# Mutational analysis of a nanobody designed against a Pseudomonas adhesin

The target was an adhesin, or possibly one domain of it, from an unclassified Pseudomonas.

Target sequence: MGAGARIVELERPRQVQPGRVDKKLPVASIVFSQRQLDRKFKHAVDFGVVTTKKNAQTLRAYELGIMKHMSAPETVRKGTYGFVKGSKVYFNPTTNNIVVVSEAGEFVTGFNLKAQTPQLINYIENGVLR

Starting nanobody, numbered sequentially rather than by an antibody scheme: EVQLVESGGGLVQPGGSLRLSCAASGRGFSTARVGWFRQAPGKGRELVASIDPSGTKTYYPDSVEGRFTISRDNAKRMVYLQMNSLRAEDTAVYYCAAWGVTTSGDLRMYWGQGTQVTVSS

Here is the predicted structure of the unmutated complex.
């Protein structure tokens, strides 16, 4: 598990720590709507989908890329997306990717933070992605 | 936790070059994403380059693309920023930064103290 701003990987005996570590949702519990995948397909390149052609196959590849992000051992759950109340943000410090899941467990969006400096800094330091 | 110390800043004329260095100490450098940020007077901090832990994927905003090059040497625990074709608008304090997850599970961003770059005739 593994997953913040140190920066750092550290060799870490992983575990559920008292009071400080939010549990990740299991990948199988996340709901993907075709409409939301379609709306957010512009970000699919960040998750390994190298084509701009949008069809059932490439939407499935996008969903798979998001699922790989969610299951990666270094991905951590921290903070919330400022535009969706109750949402949870799942950040991978190796790739700099985030995925946002609603309070109800529905996929909201995912993208790479590398180009959005104020959002990156605010998220890492204050826990609010906006 | 990582500690970062920048060096290499200074005064340079427009069109000139500088090479910034960032020495990392402490644990976790090899798996951290590292970047260079700059802050001009009265402005927020701006990411000008980043590099993934393996040193193979880089990012630059349009304002510096083709002029700045980030690299890292994991064996020496160093990060470099080569700045070419410098312009007056590149004048800023430059910070080395690293970010990732601590052993306690916290998402953290670590900053150096900064080095001044001034581009002026």
């Amino acid at each position: 598990m593994g997953a913040g701003a140190r920066i750092v990987e550290l060799e870490r005996p992983r575990q559920v720590q008292p009071g400080r570590v939010d549990k990740k949702l299991p990948v199988a519990s996340i709901v993907f709507s075709q409409r939301q995948l379609d709306r957010k397909f512009k970000h699919a390149v960040d998750f390994g989908v190298v084509t701009t052609k949008k069809n059932a196959q490439t939407l499935r590849a996008y969903e798979l890329g998001i699922m790989k992000h969610m299951s990666a051992p270094e991905t951590v759950r921290k903070g919330t997306y400022g535009f969706v109340k109750g949402s949870k943000v799942y950040f991978n410090p190796t790739t700099n990717n985030i995925v946002v899941v609603s309070e109800a467990g529905e996929f909201v969006t995912g993208f790479n933070l590398k180009a959005q400096t104020p959002q990156l800094i605010n998220y890492i330091e204050n826990g609010v992605l906006r | 936790e990582v500690q970062l110390v920048e060096s290499g800043g200074g005064l340079v004329q427009p069109g000139g070059s500088l090479r910034l260095s960032c020495a990392a100490s402490g644990r976790g450098f090899s798996t951290a994403r590292v970047g260079w940020f700059r802050q001009a007077p009265g402005k927020g901090r701006e990411l000008v380059a980043s590099i993934d832990p393996s040193g193979t994927k880089t990012y630059y905003p349009d304002s510096v693309e083709g002029r700045f090059t980030i690299s890292r040497d994991n064996a020496k625990r160093m990060v470099y920023l080569q700045m070419n074709s410098l312009r007056a608008e590149d004048t800023a304090v430059y910070y080395c930064a690293a970010w990732g997850v601590t052993t306690s599970g916290d998402l953290r961003m670590y900053w150096g103290q900064g080095t001044q770059v001034t581009v002026s005739s």

All structures were predicted, and every binding outcome was computed from them rather than measured.

## 1. Variant L107E

In the binder's CDR3, L107 lay against target K78, F91 and I124. Compared with the starting design, the binder carrying L107E showed a large loss of predicted affinity, and the mutation was discarded. No reliable binding pose emerged, probably because a carboxylate was poorly suited to a largely nonpolar patch.

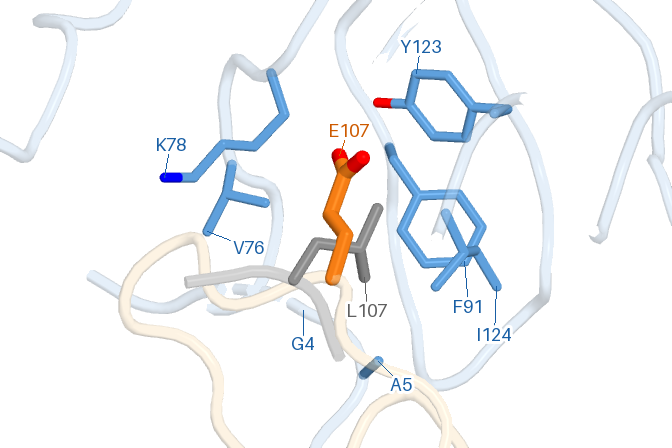
L107E overlaid on the earlier pose, with the old side chain in gray, the new one in orange and target residues, including K78, F91 and I124, in blue. Here and below, any dashes link polar atoms that lie close in one sampled model; the text follows the consensus of the predictions, so the two can differ.

## 2. Variant R33T

R33 in CDR1 hydrogen-bonded to the backbone of target T94 and rested against N96. When R33T was introduced, predicted affinity rose, and this variant became the working design. The binder shifted, and T33 hydrogen-bonded to the backbone of target P93. A short polar side chain may have fitted this loop better than a long, flexible one.

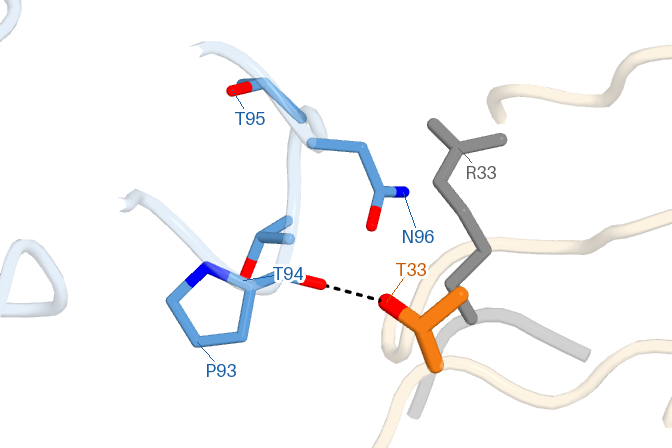
R33T beside target P93, T94 and N96.

## 3. Variant Y59W/T103S

Y59 in CDR2 contacted target K114, whereas T103 in CDR3 had no stable contact. Together, Y59W and T103S were predicted to benefit binding, and both were retained. W59 lay against target K114 and A115, while S103 remained free. The larger ring may have covered more of this helix, although its effect was not separated from that of T103S.

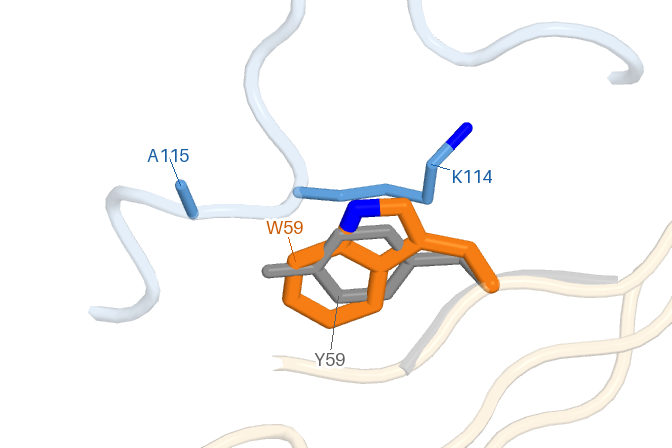
Y59W beside target K114 and A115.

## 4. Variant T56S

T56 in CDR2 made no persistent contact with the target. Relative to the working design, the binder carrying T56S showed essentially no change in predicted affinity, and T56 was kept. Serine likewise found no partner, suggesting that the lost methyl group lay outside the interface.

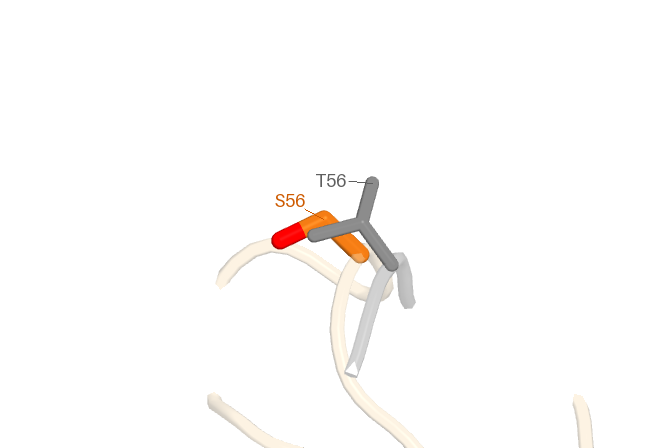
T56S, with no target residue near enough to be drawn.

## 5. Variant D106L/M109R

In CDR3, D106 no longer held its initial salt bridge to target R20, while M109 rested on target I121 and I124. When D106L and M109R were introduced, predicted affinity fell sharply, and neither was kept. The complex could not be modelled with confidence. Placing a charge against two isoleucines was a plausible cause, but D106L may also have contributed.

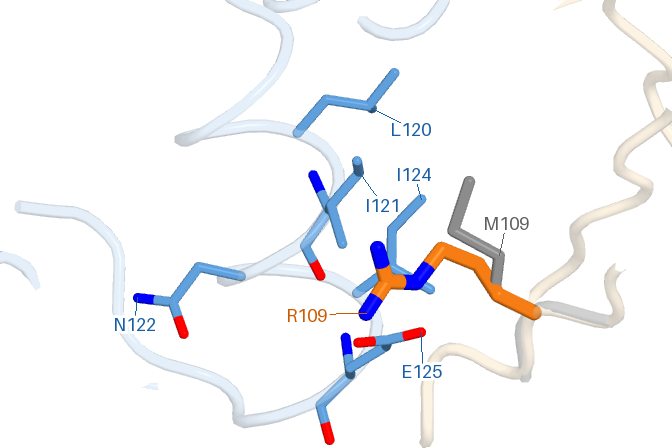
M109R overlaid on the earlier pose, near target L120, I121, I124 and E125.

## 6. Variant S104T/Y110T

In CDR3, S104 grazed target R20, and Y110 had no consistent partner. The combination of S104T and Y110T was predicted to be roughly neutral for binding and was not adopted. The backbone of T104 hydrogen-bonded to target R20, while T110 remained unengaged. Neither side chain appeared to contribute much to the interface.

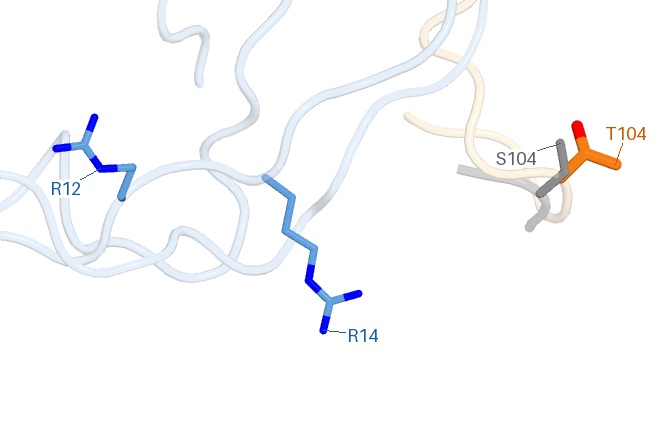
S104T with target R12 and R14.

## 7. Variant S104N

S104, with its marginal contact to target R20, was next mutated alone. Compared with the working design, the S104N binder showed about the same predicted affinity, so serine stayed. The pose shifted and N104 made no lasting contact, again suggesting a peripheral position.

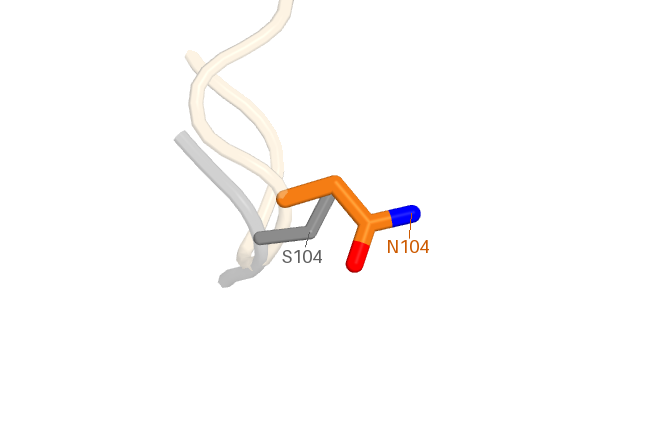
S104N, with no target residue close enough to be shown.

## 8. Variant G100D/L107F

In CDR3, G100 lightly contacted target P93. L107 lay against target K78, F91 and I124, and its backbone hydrogen-bonded to K78. With G100D and L107F in the binder, predicted affinity fell steeply, and the pair was rejected.

In a shifted pose, D100 only brushed target K78, and F107 met K78, I124 and G127 but not F91. Binder K57, V101 and M109 gained contacts with target T94, F91 and E125, respectively, but the hydrogen bonds from T33 to target P93 and from W99 to target N96 disappeared. Added bulk at either position, or the new charge, may have displaced the binder from these anchors.

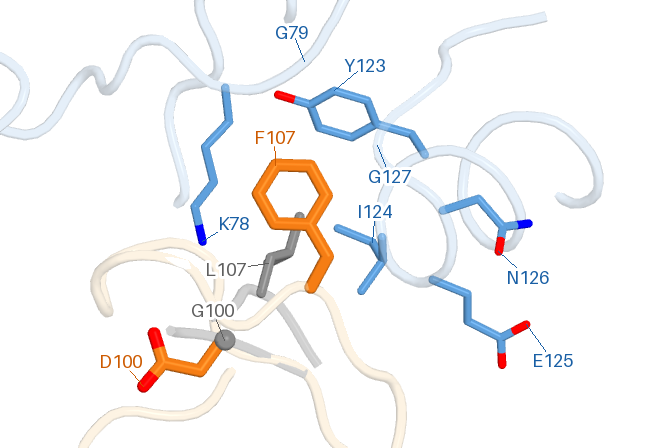
L107F and G100D with target residues including K78, Y123, I124 and G127.

## 9. Variant A32Y/M109F

A32 in CDR1 had no stable target contact, and M109 in CDR3 lay on target I121 and I124. Applied together, A32Y and M109F were predicted to be beneficial for binding, and both entered the working design. Y32 stayed unengaged, whereas F109 covered target L120 as well as I121 and I124. The phenyl ring probably suited this hydrophobic helical face, though an indirect effect of Y32 could not be excluded.

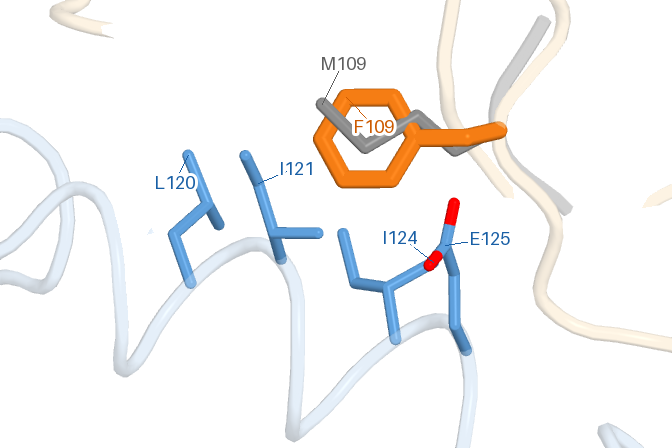
M109F beside target L120, I121, I124 and E125.

## 10. Variant T33H/S50W

T33 in CDR1 hydrogen-bonded to the backbone of target P93, and S50 in CDR2 just reached target K114. Against the working design, the binder carrying T33H and S50W showed a large loss of predicted affinity and was set aside. No dependable pose was obtained. Both mutations replaced small side chains with rings, so crowding at either site was a possible explanation.

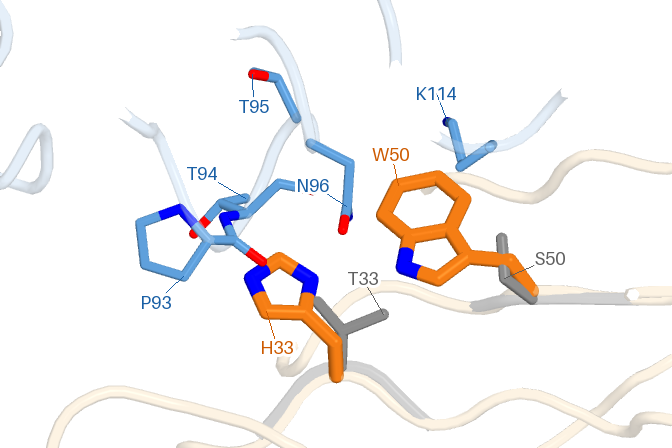
T33H and S50W overlaid on the earlier pose, near target P93, T94, N96 and K114.

## 11. Variant S104K/G105D

In the working design, the CDR3 backbone hydrogen-bonded to target R20 at S104 and to the backbone of target V21 at G105. When S104K and G105D were introduced, predicted affinity fell, and neither was carried forward. D105 preserved the bond to V21, but K104 made only glancing contact with R20. Repulsion between lysine and arginine, or loss of glycine's flexibility, may have been responsible.

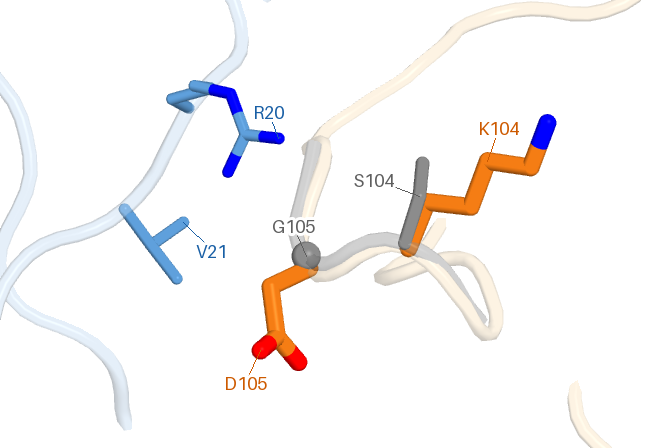
G105D and S104K beside target R20 and V21.

## 12. Variant W99V/F109L

In CDR3, W99 hydrogen-bonded to target N96 and lay against N96, L120 and I124, while F109 covered target L120, I121 and I124. The pairing of W99V and F109L was predicted to be strongly detrimental to binding and was dropped. The binder adopted a different pose, with V99 on target A115, I121 and I124, and L109 on I121, I124 and E125. Hydrophobicity alone seemed insufficient: both replacements were smaller, and valine lacked the indole's hydrogen-bond donor.

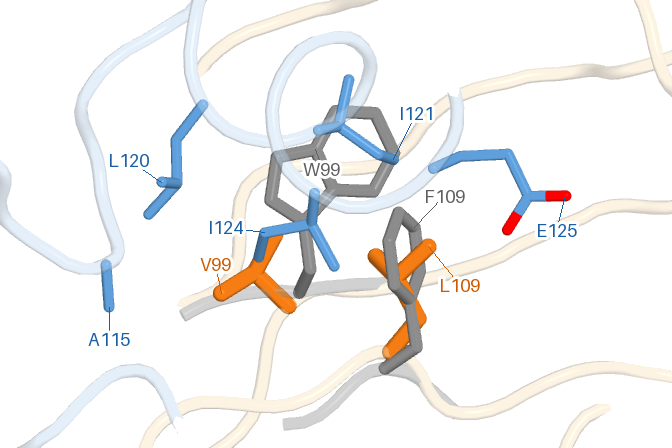
F109L and W99V with target A115, L120, I121, I124 and E125.

## 13. Variant G105F/F109W

G105 shared a backbone hydrogen bond with target V21, and F109 sat on target L120, I121 and I124. The binder carrying G105F and F109W showed much lower predicted affinity than the working design, which remained unchanged.

F105 kept the backbone bond and reached target K23. W109 contacted target P18, L120 and I124, and its backbone bonded to Q17. As the pose shifted, framework F37 moved from target I121 to L120, and framework R45 met target I121 and formed a salt bridge with E125. Binder W99 lost its hold on target L120 and I124, suggesting that the added bulk had pried it from the helix.

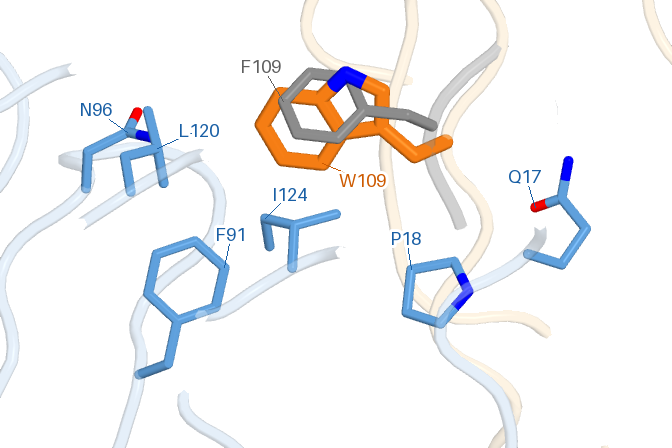
F109W with target residues including Q17, P18, L120 and I124.

## 14. Variant S50A/W59Y

In CDR2, S50 grazed target K114, and W59 rested on K114 and A115. When S50A and W59Y were introduced, predicted affinity rose, and this variant became the working design.

A50 and Y59 made the same contacts as their predecessors, so local contacts did not explain the gain. Elsewhere, T33 gained a hydrogen bond to target N96 and V101 reached target P93, while W99 stopped packing against N96 but kept its hydrogen bond. A subtle resettling may have helped. The return to tyrosine also indicated that tryptophan was not required at position 59.

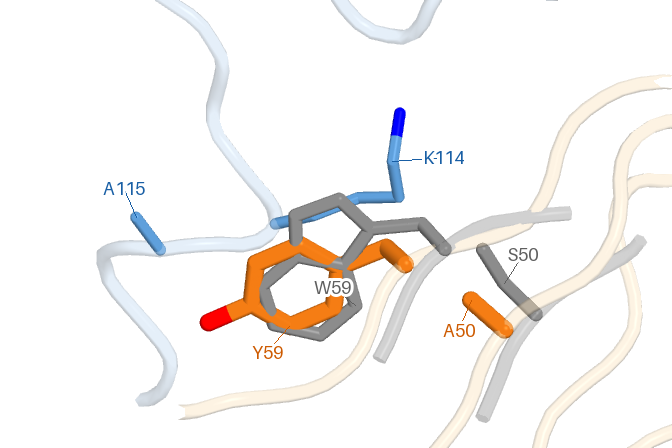
W59Y and S50A beside target K114 and A115.

## 15. Variant D52P/G100A

D52 in CDR2 and G100 in CDR3 made only faint contact with target T94 and P93, respectively. Applied to this binder, D52P and G100A were predicted to be highly detrimental to binding, and both were discarded. No well-defined complex was predicted. Introducing proline and removing glycine both restrict the backbone, so either could have distorted a binding loop.

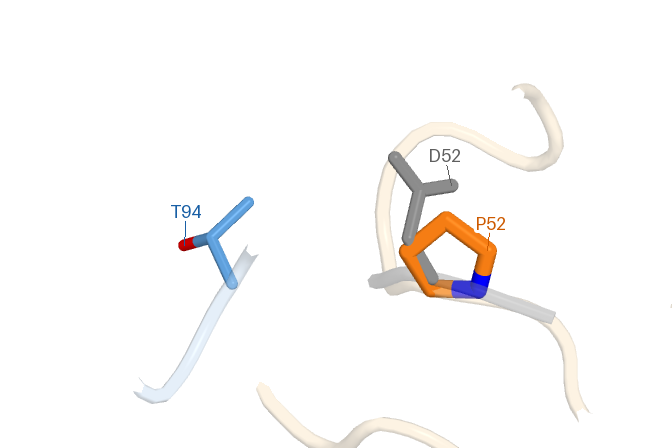
D52P overlaid on the earlier pose, near target T94.

## 16. Variant A50I/L107V

A50 in CDR2 scarcely reached target K114, while L107 in CDR3 nestled among target K78, F91, Y123 and I124. Relative to the working design, the binder carrying A50I and L107V showed a loss of predicted affinity and was not retained.

I50 pressed against target K114. V107 contacted target V76, F91 and I124 and bonded to K78 through its backbone, but no longer reached Y123. W99 gained contact with target P93 and N96 while losing L120, and T33 lost its bond to N96. Valine may have filled its site less fully, or isoleucine may have nudged the binder out of register.

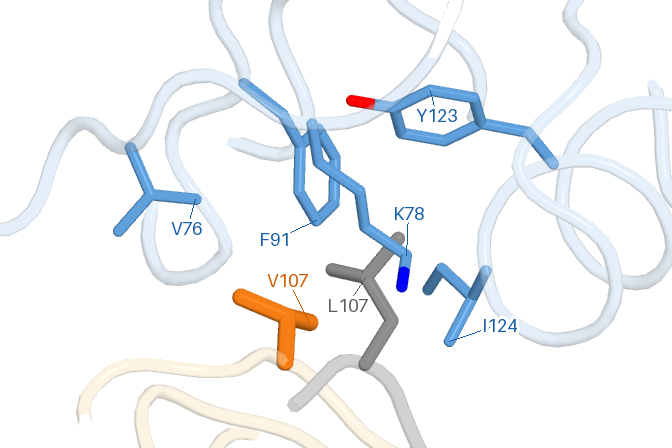
L107V among target V76, K78, F91, Y123 and I124.

## 17. Variant W99S

W99 in CDR3 hydrogen-bonded to target N96 and lay against L120 and I124. When W99S was introduced, predicted affinity fell sharply, and tryptophan was kept. The binder could not be placed reliably. Serine was probably too small either to cover the hydrophobic surface or to reach N96.

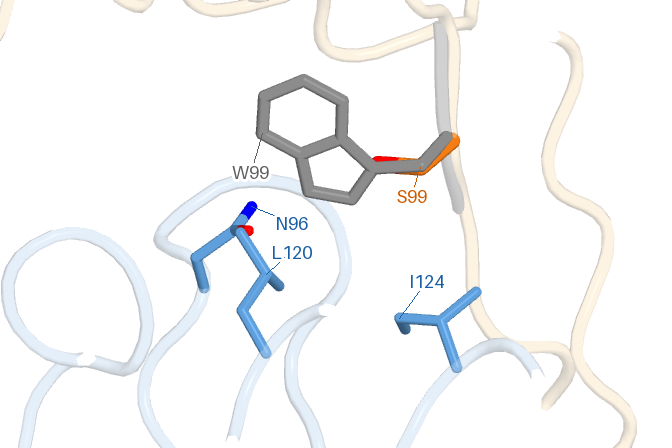
W99S overlaid on the earlier pose, near target N96, L120 and I124.

## Final design and interface preferences

Variant 14 was the best design overall, with a confidently modelled interface and far better predicted binding than the start. It carried A32Y, R33T, S50A, T103S and M109F, with position 59 restored to tyrosine.

Final sequence: EVQLVESGGGLVQPGGSLRLSCAASGRGFSTYTVGWFRQAPGKGRELVAAIDPSGTKTYYPDSVEGRFTISRDNAKRMVYLQMNSLRAEDTAVYYCAAWGVTSSGDLRFYWGQGTQVTVSS

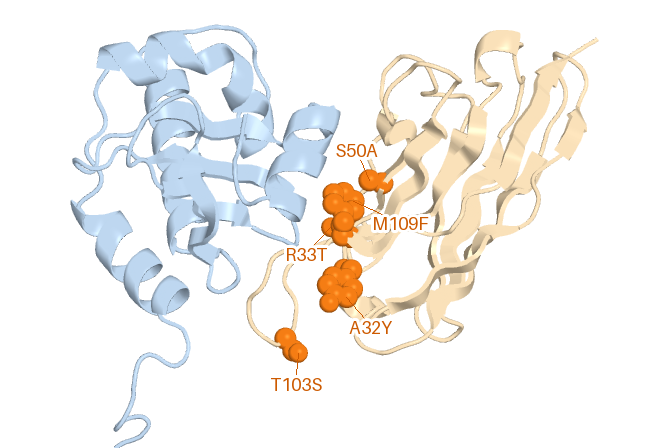
The final complex, with the target in pale blue, the binder in pale orange and side chains that differ from the start as orange spheres.

The predictions favored a hydrophobic CDR3 surface against target F91 and the helical residues L120, I121, Y123 and I124. Single mutations supported tryptophan at binder position 99, which combined packing with a hydrogen bond to target N96, and leucine at 107. Phenylalanine fared best at 109, although that evidence came from paired mutations. At 33, threonine was preferred to arginine and, in the final model, bonded to target N96 and the P93 backbone.

Around this core, an aromatic residue at 59 covered target K114 and A115. Framework F37, L47 and W111 lined the target from K114 to E125, while binder P53 met target T94 and binder V101 met target V76, F91 and P93. These five binder residues were never mutated.

The predictions disfavored a negative charge at 107 and a small side chain at 99. With the uncertainty of paired mutations, they also argued against charge or a change of size at 109, bulk at 33 or 50, proline at 52, and replacement of G100 or G105. Small polar substitutions at 56, 104 and 110 made little predicted difference.